Q: The target is bacterial 2-dehydro-3-deoxygluconate kinase: MISTINELARNADIVLPGVEEGKILMGSSNPEEIADFYLQGEKTHTVIVKIGSKGAFVKTADGDKYEVNGFKVNNVVDTVGAGDGFALGVITALLDGKSMKSAVMRGNAVGAMQVQTPGDNDGYPDQAKLTDFYLAEGVTEK

The starting minibinder is: MRRLRRRQRRRLRRLLRHFPPPDPDRVIDAAFQTLAVQAAMRAAAGGPPPALFDPEVVAELLREQ

Modelled complex:
Amino acid sequence: MISTINELARNADIVLPGVEEGKILMGSSNPEEIADFYLQGEKTHTVIVKIGSKGAFVKTADGDKYEVNGFKVNNVVDTVGAGDGFALGVITALLDGKSMKSAVMRGNAVGAMQVQTPGDNDGYPDQAKLTDFYLAEGVTEK
Amino acid sequence: MRRLRRRQRRRLRRLLRHFPPPDPDRVIDAAFQTLAVQAAMRAAAGGPPPALFDPEVVAELLREQ
């Protein structure tokens, strides 16, 4: 199971482990160690390690690394779907031509909005909701 | 598997309807493996089942390895 999942992950272009998943799957809770493990795969060029309320740690195959701050969450209602929304936020932003930093920020924003809404499919936020969130937080995508 | 993948793709497309990208099928194609891997990692870590990604699709992808 673990080795099969790690092999599948190392054949993905982008891998989005949580810190707890890294601990179970490869034995470390250190975000950079988790990223380096998956970057050993020939096809993986970016690893984005979700580090809870702090946001995410990013490392790329060319050695670039940085953190993208998370957003404050005041009222966690339902965590269902937040990880899926994070991944979709990242990928949609990259395909829109945004920088990796902005793509991860969108993922953090979508995840933050999803954990604060009730229900299992409040869905990906619409453009107006995402724009309002960015305005309230004082950020822009680049 | 074809029916499962089509149903999973439909779920992802429905998720994007409120902020549709210019080419939603391309986004879903790019996201599919990343989301499947994320769901498999969560399952292996003993986390709750993925909300938006069908466990049967995850199981089938793992069998294909």
């Amino acid at each position: 199971m673990i080795s099969t999942i790690n092999e599948l992950a190392r054949n993905a272009d982008i891998v989005l482990p949580g810190v707890e998943e890294g601990k179970i799957l490869m034995g470390s809770s250190n975000p950079e160690e988790i990223a380096d493990f998956y970057l050993q795969g020939e096809k993986t060029h970016t690893v984005i390690v979700k580090i809870g309320s702090k946001g995410a740690f990013v490392k790329t195959a060319d050695g670039d690394k940085y953190e993208v701050n998370g957003f404050k969450v005041n009222n966690v209602v339902d965590t269902v779907g937040a990880g899926d929304g994070f991944a979709l936020g990242v990928i949609t932003a990259l395909l829109d031509g945004k920088s990796m930093k902005s793509a991860v920020m969108r993922g953090n924003a979508v995840g933050a909005m999803q954990v604060q809404t009730p229900g299992d499919n409040d869905g990906y936020p619409d453009q107006a909701k995402l724009t309002d969130f960015y305005l309230a937080e004082g950020v822009t995508e680049k | 598997m074809r029916r499962l993948r089509r149903r999973q793709r439909r779920r992802l497309r429905r998720l994007l309807r409120h902020f549709p990208p210019p080419d939603p099928d391309r986004v879903i194609d790019a996201a599919f493996q990343t989301l499947a891997v994320q769901a498999a990692m969560r399952a292996a870590a003993g986390g709750p089942p993925p909300a938006l990604f069908d466990p049967e699709v995850v199981a089938e992808l793992l069998r294909e390895q």

A: All structures and binding effects described here are predictions, and none comes from a measurement.

Q: The first round changes binder phenylalanine 19 to leucine. This loop residue rests against target Arg106, Tyr124, Asp126, Gln127 and Leu130. What happens?

A: Predicted binding is essentially unchanged, so the starting design remains the parent. Leu19 meets target Thr92 instead, which suggests that the ring's contacts contribute little in this design.

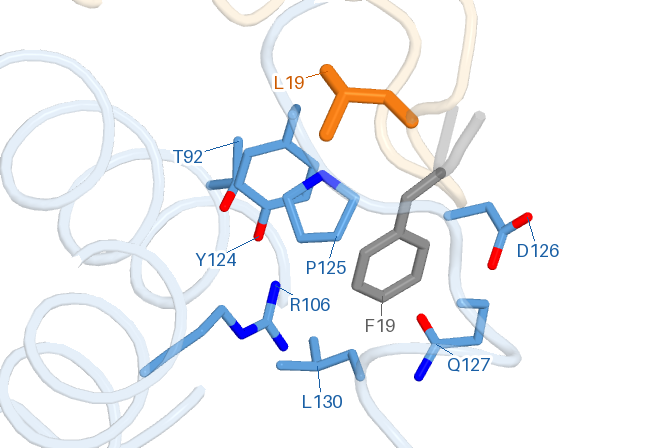
Phenylalanine 19 to leucine near target Thr92 and Tyr124, with the old side chain gray, the new one orange and target residues blue. In every panel, a dashed line is a polar contact in that particular model; the text counts only contacts that most of the models share.

Q: What about valine 27 to phenylalanine, in the binder's second helix? The valine touches target Thr92 and Leu95.

A: Predicted affinity is much higher, and this becomes the parent. Phe27 keeps both neighbors and also reaches target Leu88 and Ile91. The larger ring probably covers more of this mostly hydrophobic helix face, shielding it from water.

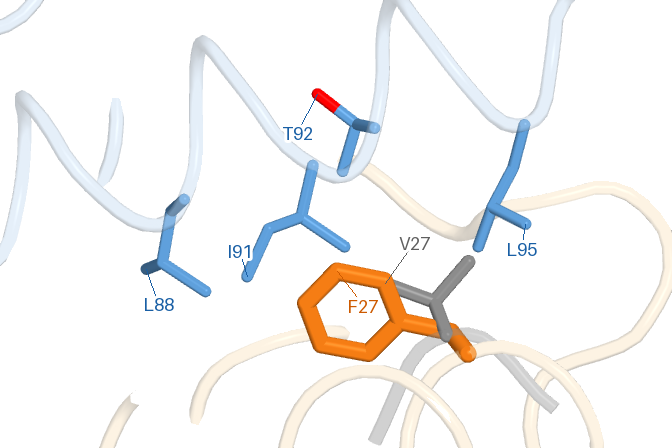
Valine 27 to phenylalanine, with target Leu88, Ile91, Thr92 and Leu95.

Q: Next is proline 50 to glutamate, in a binder loop that grazes target Asp84 at this position.

A: The edit is computed to be unfavorable and is dropped. Glu50 lies against Asp84, bringing two negative charges together, plausibly without any hydrogen bond to offset the repulsion.

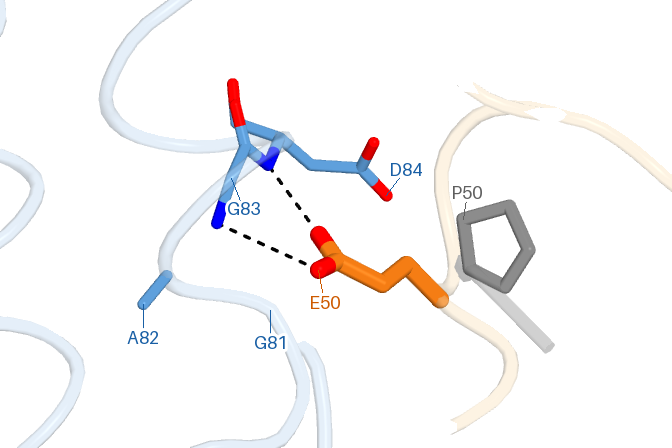
Proline 50 to glutamate, with target Gly81 through Asp84.

Q: This round combines leucine 35 to isoleucine, alanine 44 to lysine and leucine 62 to alanine. Binder Leu35 brushes target Ala87, Ala44 lightly meets target Ile5, Ile24 and Leu25, and Leu62 rests on target Thr4 and Ile5.

A: The combination is far inferior by the score, and the parent stays. No reliable binding arrangement emerges, so the new contacts are unknown. A charge among hydrophobic residues or the shortened side chain at 62 could hurt, but no edit is isolated.

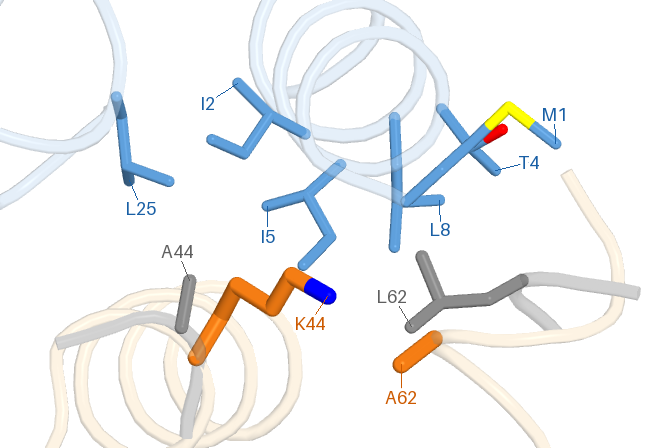
Alanine 44 to lysine and leucine 62 to alanine, with target Thr4, Ile5, Leu8 and Leu25.

Q: How do arginine 26 to proline and arginine 42 to methionine fare? Binder Arg26 has slight contact with target Leu95, and Arg42 with target Glu21 and Gly83.

A: Predicted binding is reduced, and neither is kept. Pro26 has no lasting target contact, Met42 only skims target Glu21 and Asp84, and binder Phe27 loses target Leu88. Proline may disturb the helix, or removing a positive charge near acidic residues may be costly.

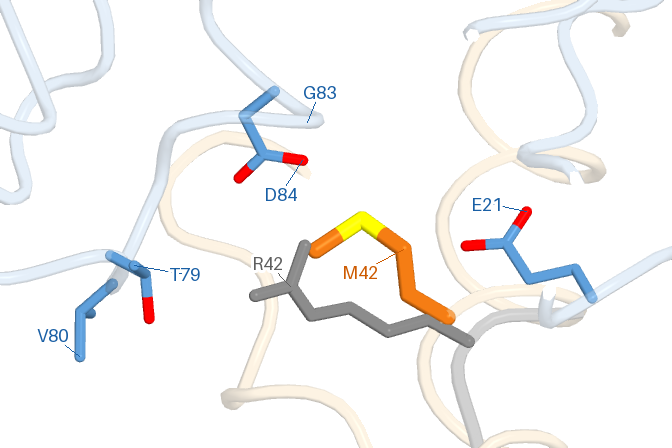
Arginine 42 to methionine, with target Glu21, Gly83 and Asp84.

Q: Now take valine 37 to alanine, methionine 41 to tyrosine and proline 50 to isoleucine. Binder Val37 touches target Leu8 and Ala9, Met41 sits among target Val15, Pro17, Glu21, Leu25 and Tyr38, and Pro50 grazes target Asp84.

A: Together they are predicted to be very harmful and are discarded. The complex is too uncertain to read contacts from. A rigid tyrosine might fit poorly where flexible methionine sat, though the other edits could contribute.

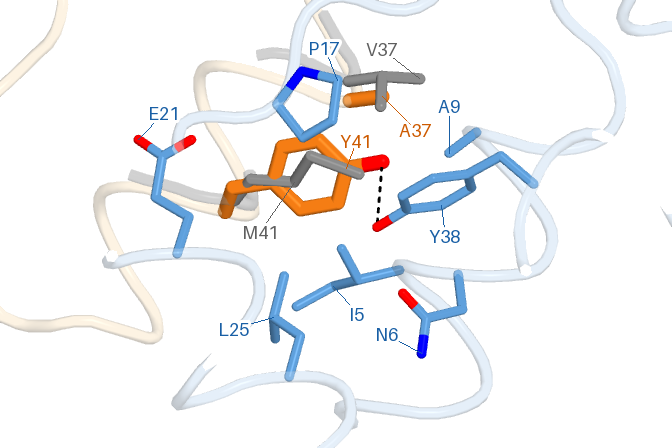
Methionine 41 to tyrosine and valine 37 to alanine, with target Ala9, Pro17, Leu25 and Tyr38.

Q: What follows from phenylalanine 19 to methionine with leucine 62 to tyrosine? Here binder Phe19 contacts target Asp126, Gln127 and Leu130, while Leu62 contacts target Thr4 and Ile5.

A: Predicted affinity is far lower, so the parent stands. Again the binder has no dependable placement. Since position 19 tolerated leucine earlier, Tyr62 is a suspect, but only tentatively.

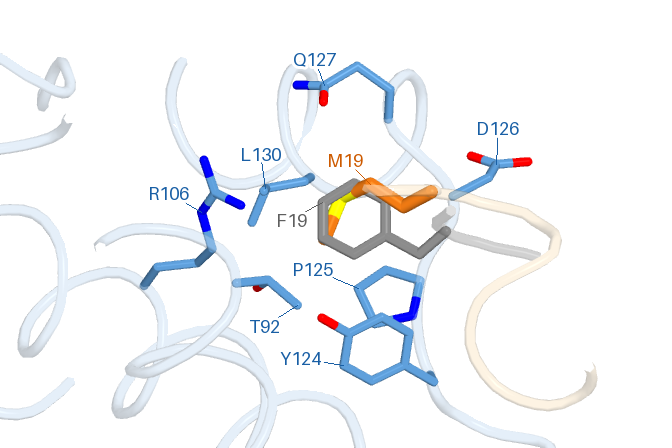
Phenylalanine 19 to methionine, with target Tyr124, Asp126, Gln127 and Leu130.

Q: The next round makes alanine 30 to isoleucine, proline 50 to glutamate and alanine 51 to proline. Binder Ala30 has no regular target contact, Pro50 brushes target Asp84, and the Ala51 backbone hydrogen-bonds to that aspartate.

A: Predicted binding is improved, and all three enter the parent. Ile30 reaches target Ile91, and Pro51 lies against target Val80 and Gly81. Glu50, still near Asp84, now hydrogen-bonds to the target backbone from Gly81 through Asp84. Backbone amides at the start of a helix suit a carboxylate well. Glutamate alone was unfavorable, so Pro51 may help position it, although Ile30 could also account for the gain.

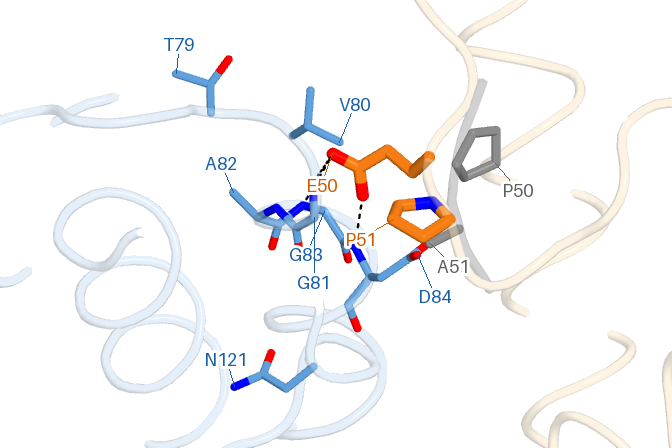
Proline 50 to glutamate and alanine 51 to proline, with target Val80 through Asp84.

Q: And arginine 17 to phenylalanine with glutamine 33 to glutamate? Binder Arg17 makes no consistent target contact. Gln33 touches target Ala12 and hydrogen-bonds to the backbone of target Asn11 and Asp13.

A: This pair is inferior by the score and is left behind. Phe17 finds no partner either. Glu33 keeps Ala12 and the Asp13 bond but loses the Asn11 bond. Its charge beside Asp13 is a possible cause, as is an unused hydrophobic ring at 17.

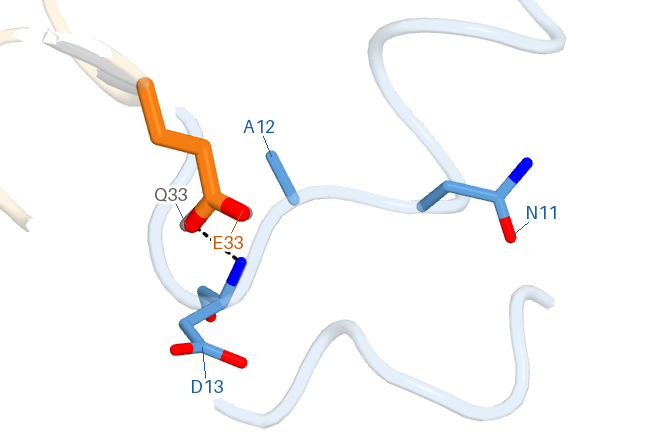
Glutamine 33 to glutamate, with target Asn11, Ala12 and Asp13.

Q: What does valine 37 to alanine do alone? The valine lies against target Leu8 and Ala9.

A: It is predicted to be harmless, but with no clear gain the parent keeps valine. Ala37 retains only Ala9. Binder Thr34 and Gln38 gain hydrogen bonds while Gln33 loses its own, so these shifts may balance out.

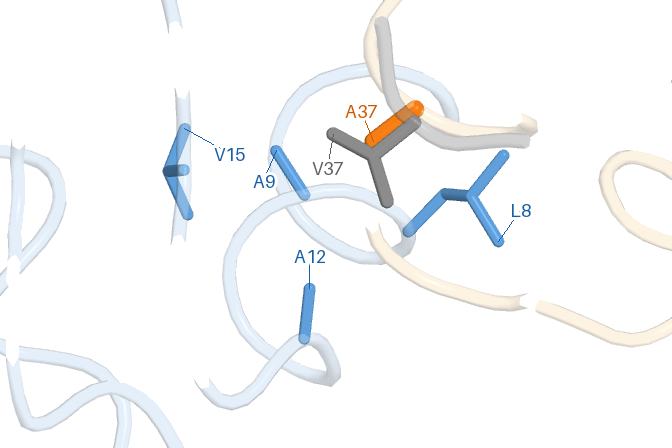
Valine 37 to alanine, with target Leu8, Ala9, Ala12 and Val15.

Q: Then comes proline 22 to tyrosine, at a binder loop position touching target Leu95.

A: This is computed to be strongly unfavorable, and it is not retained. Tyr22 has no persistent target contact, and binder Leu15, Met41 and Leu62 lose contacts too. The binder may sit differently, but the contacts do not explain so large a drop.

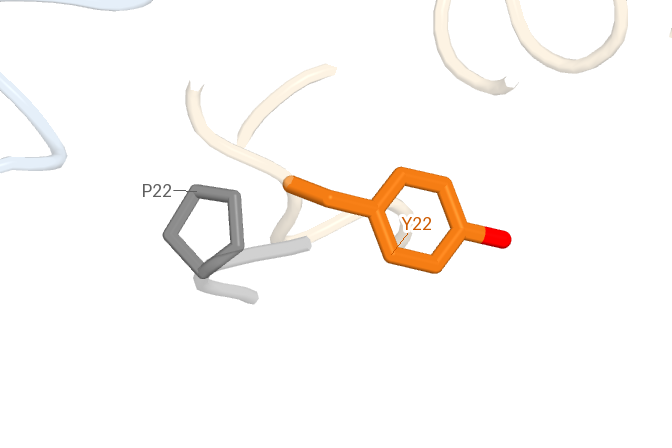
Proline 22 to tyrosine, with the old binder overlaid on the new pose and no target residue close enough to draw.

Q: How about valine 37 to methionine, again at the position facing target Leu8 and Ala9?

A: Predicted binding is sharply reduced, so valine stays. Met37 touches the same residues, while binder Gln33 loses target Asn11 and Ala12. Given that alanine was tolerated, space here is probably limited, and a longer side chain may displace the helix.

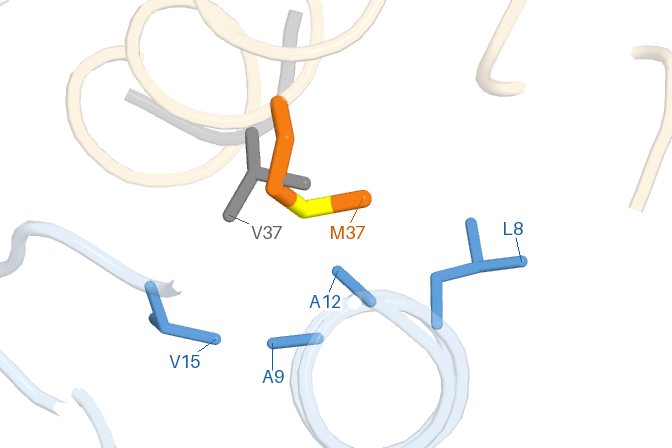
Valine 37 to methionine, with target Leu8, Ala9, Ala12 and Val15.

Q: This round pairs proline 22 to lysine with phenylalanine 27 to tryptophan. Binder Pro22 touches target Leu95, and Phe27 covers target Leu88, Ile91, Thr92 and Leu95.

A: The pair is predicted to be helpful and gives the new parent. Lys22 has no stable target contact, and Trp27 rests on target Leu94 and Leu95. Binder Leu16 now reaches target Ile91 and Leu95, and Phe19 also reaches Leu95, although Ile30 loses Ile91. Several side chains apparently share this hydrophobic patch to better effect, but neither edit can take sole credit.

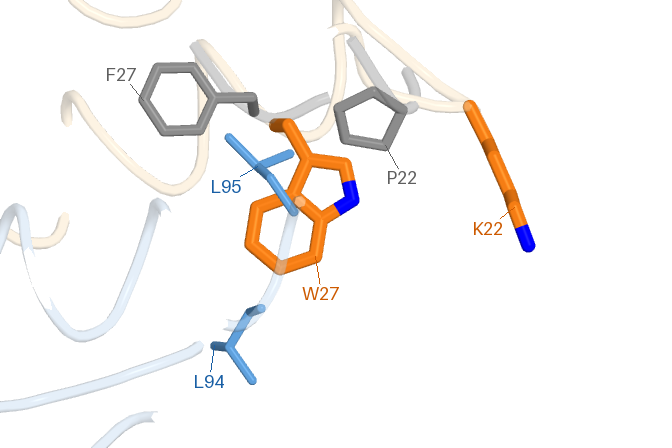
Phenylalanine 27 to tryptophan and proline 22 to lysine near target Leu94 and Leu95, with the old binder overlaid on the new pose.

Q: Consider glutamine 33 to serine, glutamate 50 to histidine and leucine 52 to phenylalanine. Binder Gln33 touches target Ala12, and Glu50 bonds to the target backbone from Gly81 through Asp84. Leu52 contacts target Asp84 and Leu88, with a backbone hydrogen bond to Asp84.

A: Predicted affinity falls a long way, and the parent is kept. Ser33 loses touch, His50 merely grazes Asp84, and Phe52 moves to target Tyr124. Losing the loop's hydrogen bonds is a likely contributor.

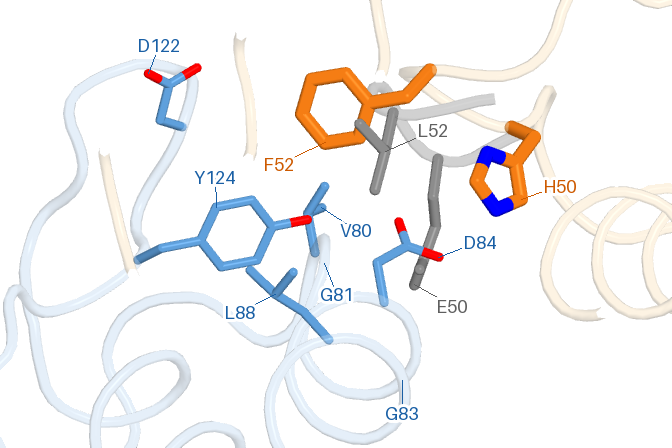
Glutamate 50 to histidine and leucine 52 to phenylalanine, with target Gly81, Asp84, Leu88 and Tyr124.

Q: Phenylalanine 19 to leucine returns in this parent, where the ring touches target Thr92, Leu95, Asp96 and Tyr124. How does it do?

A: This time it is far inferior by the score, so phenylalanine remains. Leu19 keeps only Thr92, and binder Leu16 loses target Ile91 and Leu95. The ring seems to support a hydrophobic cluster that the starting design lacked, which would explain why the same edit made little difference there.

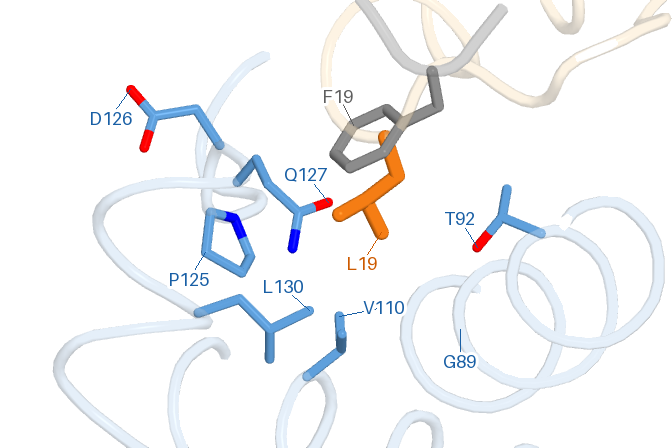
Phenylalanine 19 to leucine near target Thr92, Val110 and Leu130, with the old binder overlaid on the new pose.

Q: What about phenylalanine 19 to methionine, valine 37 to phenylalanine and methionine 41 to tryptophan? Binder Phe19 has those same neighbors, Val37 meets target Leu8 and Ala9, and Met41 meets target Val15, Pro17, Glu21, Leu25 and Tyr38.

A: The set is computed to be highly unfavorable and is dropped. Met19 makes only glancing contacts. Phe37 and Trp41 both reach target Pro17 and Tyr38, while binder Leu16 again loses target Ile91 and Leu95. Crowding by the new rings, loss of the old ring, or both may be responsible.

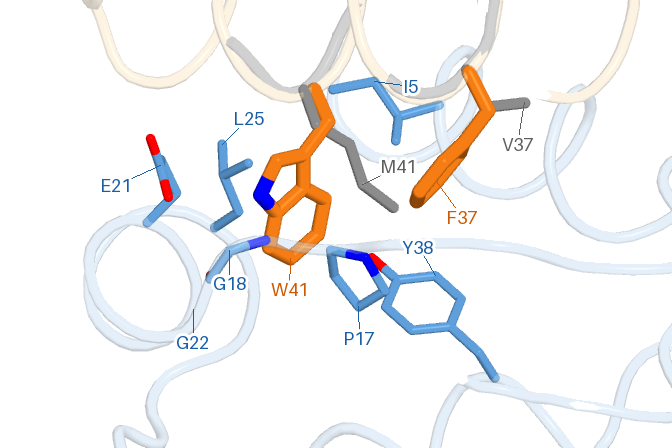
Methionine 41 to tryptophan and valine 37 to phenylalanine, with target Ile5, Pro17, Leu25 and Tyr38.

Q: Next are leucine 16 to histidine, glutamine 38 to glutamate and methionine 41 to leucine. Binder Leu16 touches target Ile91 and Leu95, Gln38 hydrogen-bonds to target Lys50 and the Gly83 backbone, and Met41 occupies its pocket by target Pro17 and Leu25.

A: Predicted binding is greatly reduced, and none is carried forward. No trustworthy arrangement is found. Histidine adds polarity at a hydrophobic patch, glutamate cannot donate hydrogen bonds as glutamine does, and leucine branches where methionine does not. Any of these could matter.

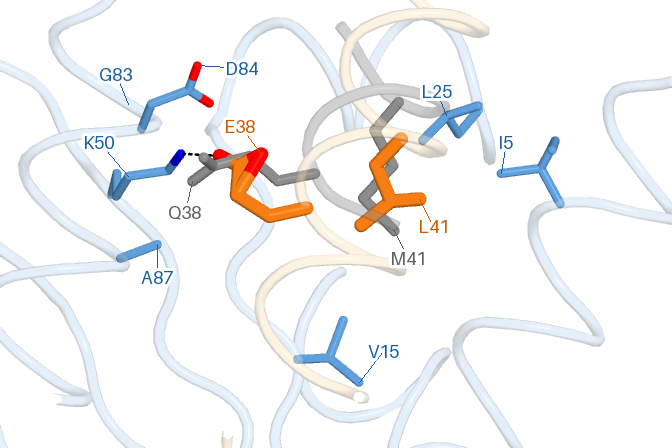
Methionine 41 to leucine and glutamine 38 to glutamate, with target Val15, Leu25, Lys50 and Gly83.

Q: And glutamine 33 to glutamate, glutamate 50 to histidine and leucine 52 to glutamate? As before, binder Gln33 touches target Ala12, Glu50 bonds to the target backbone from Gly81 through Asp84, and Leu52 holds target Asp84 and Leu88.

A: They are predicted to be harmful together, leaving the parent in place. Glu33 forms a salt bridge with target Lys43 but sits near negatively charged Asp13. His50 hydrogen-bonds to Asp84, and Glu52 only brushes target Tyr124. The new bonds apparently fail to make up for the lost backbone network and Leu88 contact.

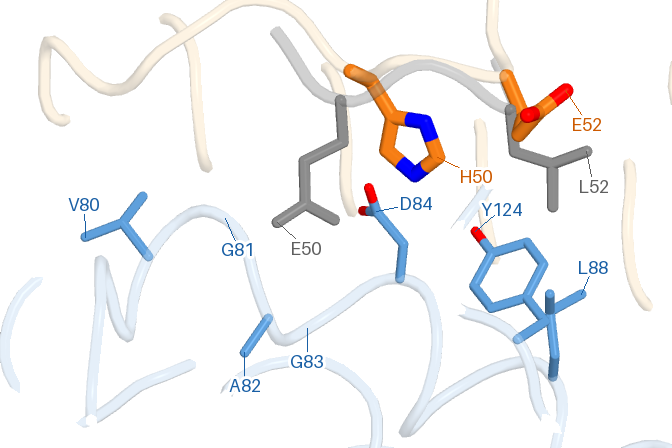
Glutamate 50 to histidine and leucine 52 to glutamate, with target Val80 through Asp84, Leu88 and Tyr124.

Q: Which design is best overall?

A: The parent from round 13, which is far superior to the start by the score and has a confidently predicted interface. It carries Lys22, Trp27, Ile30, Glu50 and Pro51: MRRLRRRQRRRLRRLLRHFPPKDPDRWIDIAFQTLAVQAAMRAAAGGPPEPLFDPEVVAELLREQ

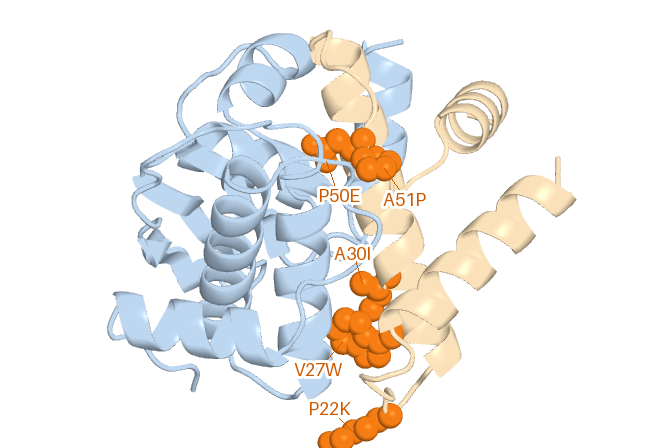
The whole final complex, with the target pale blue, the binder pale orange and side chains that differ from the start as orange spheres.

Q: What does this target want from a binder?

A: The predictions favor hydrophobic cover over target Ile91, Thr92, Leu94 and Leu95, supplied by binder Leu16, Phe19 and a large aromatic at 27. Single edits support the rings at 27 and, in the best design, 19.

They also favor Glu50 against the target backbone from Gly81 through Asp84, though only in the company of Pro51 and Ile30, with Leu52 touching target Leu88. Position 37 does best small, as valine or alanine. Binder Thr34 and Gln38 supply hydrogen bonds, Met41 fills the pocket by target Pro17 and Leu25, and Leu62 covers target Ile5. Their case is less direct, since Thr34 is never edited and the others change only in combinations.

The predictions argue against bulk at 37, tyrosine at 22, and acidic side chains near target Asp84 without compensating hydrogen bonds. More tentatively, they discourage a negative charge beside target Asp13 and replacing Met41.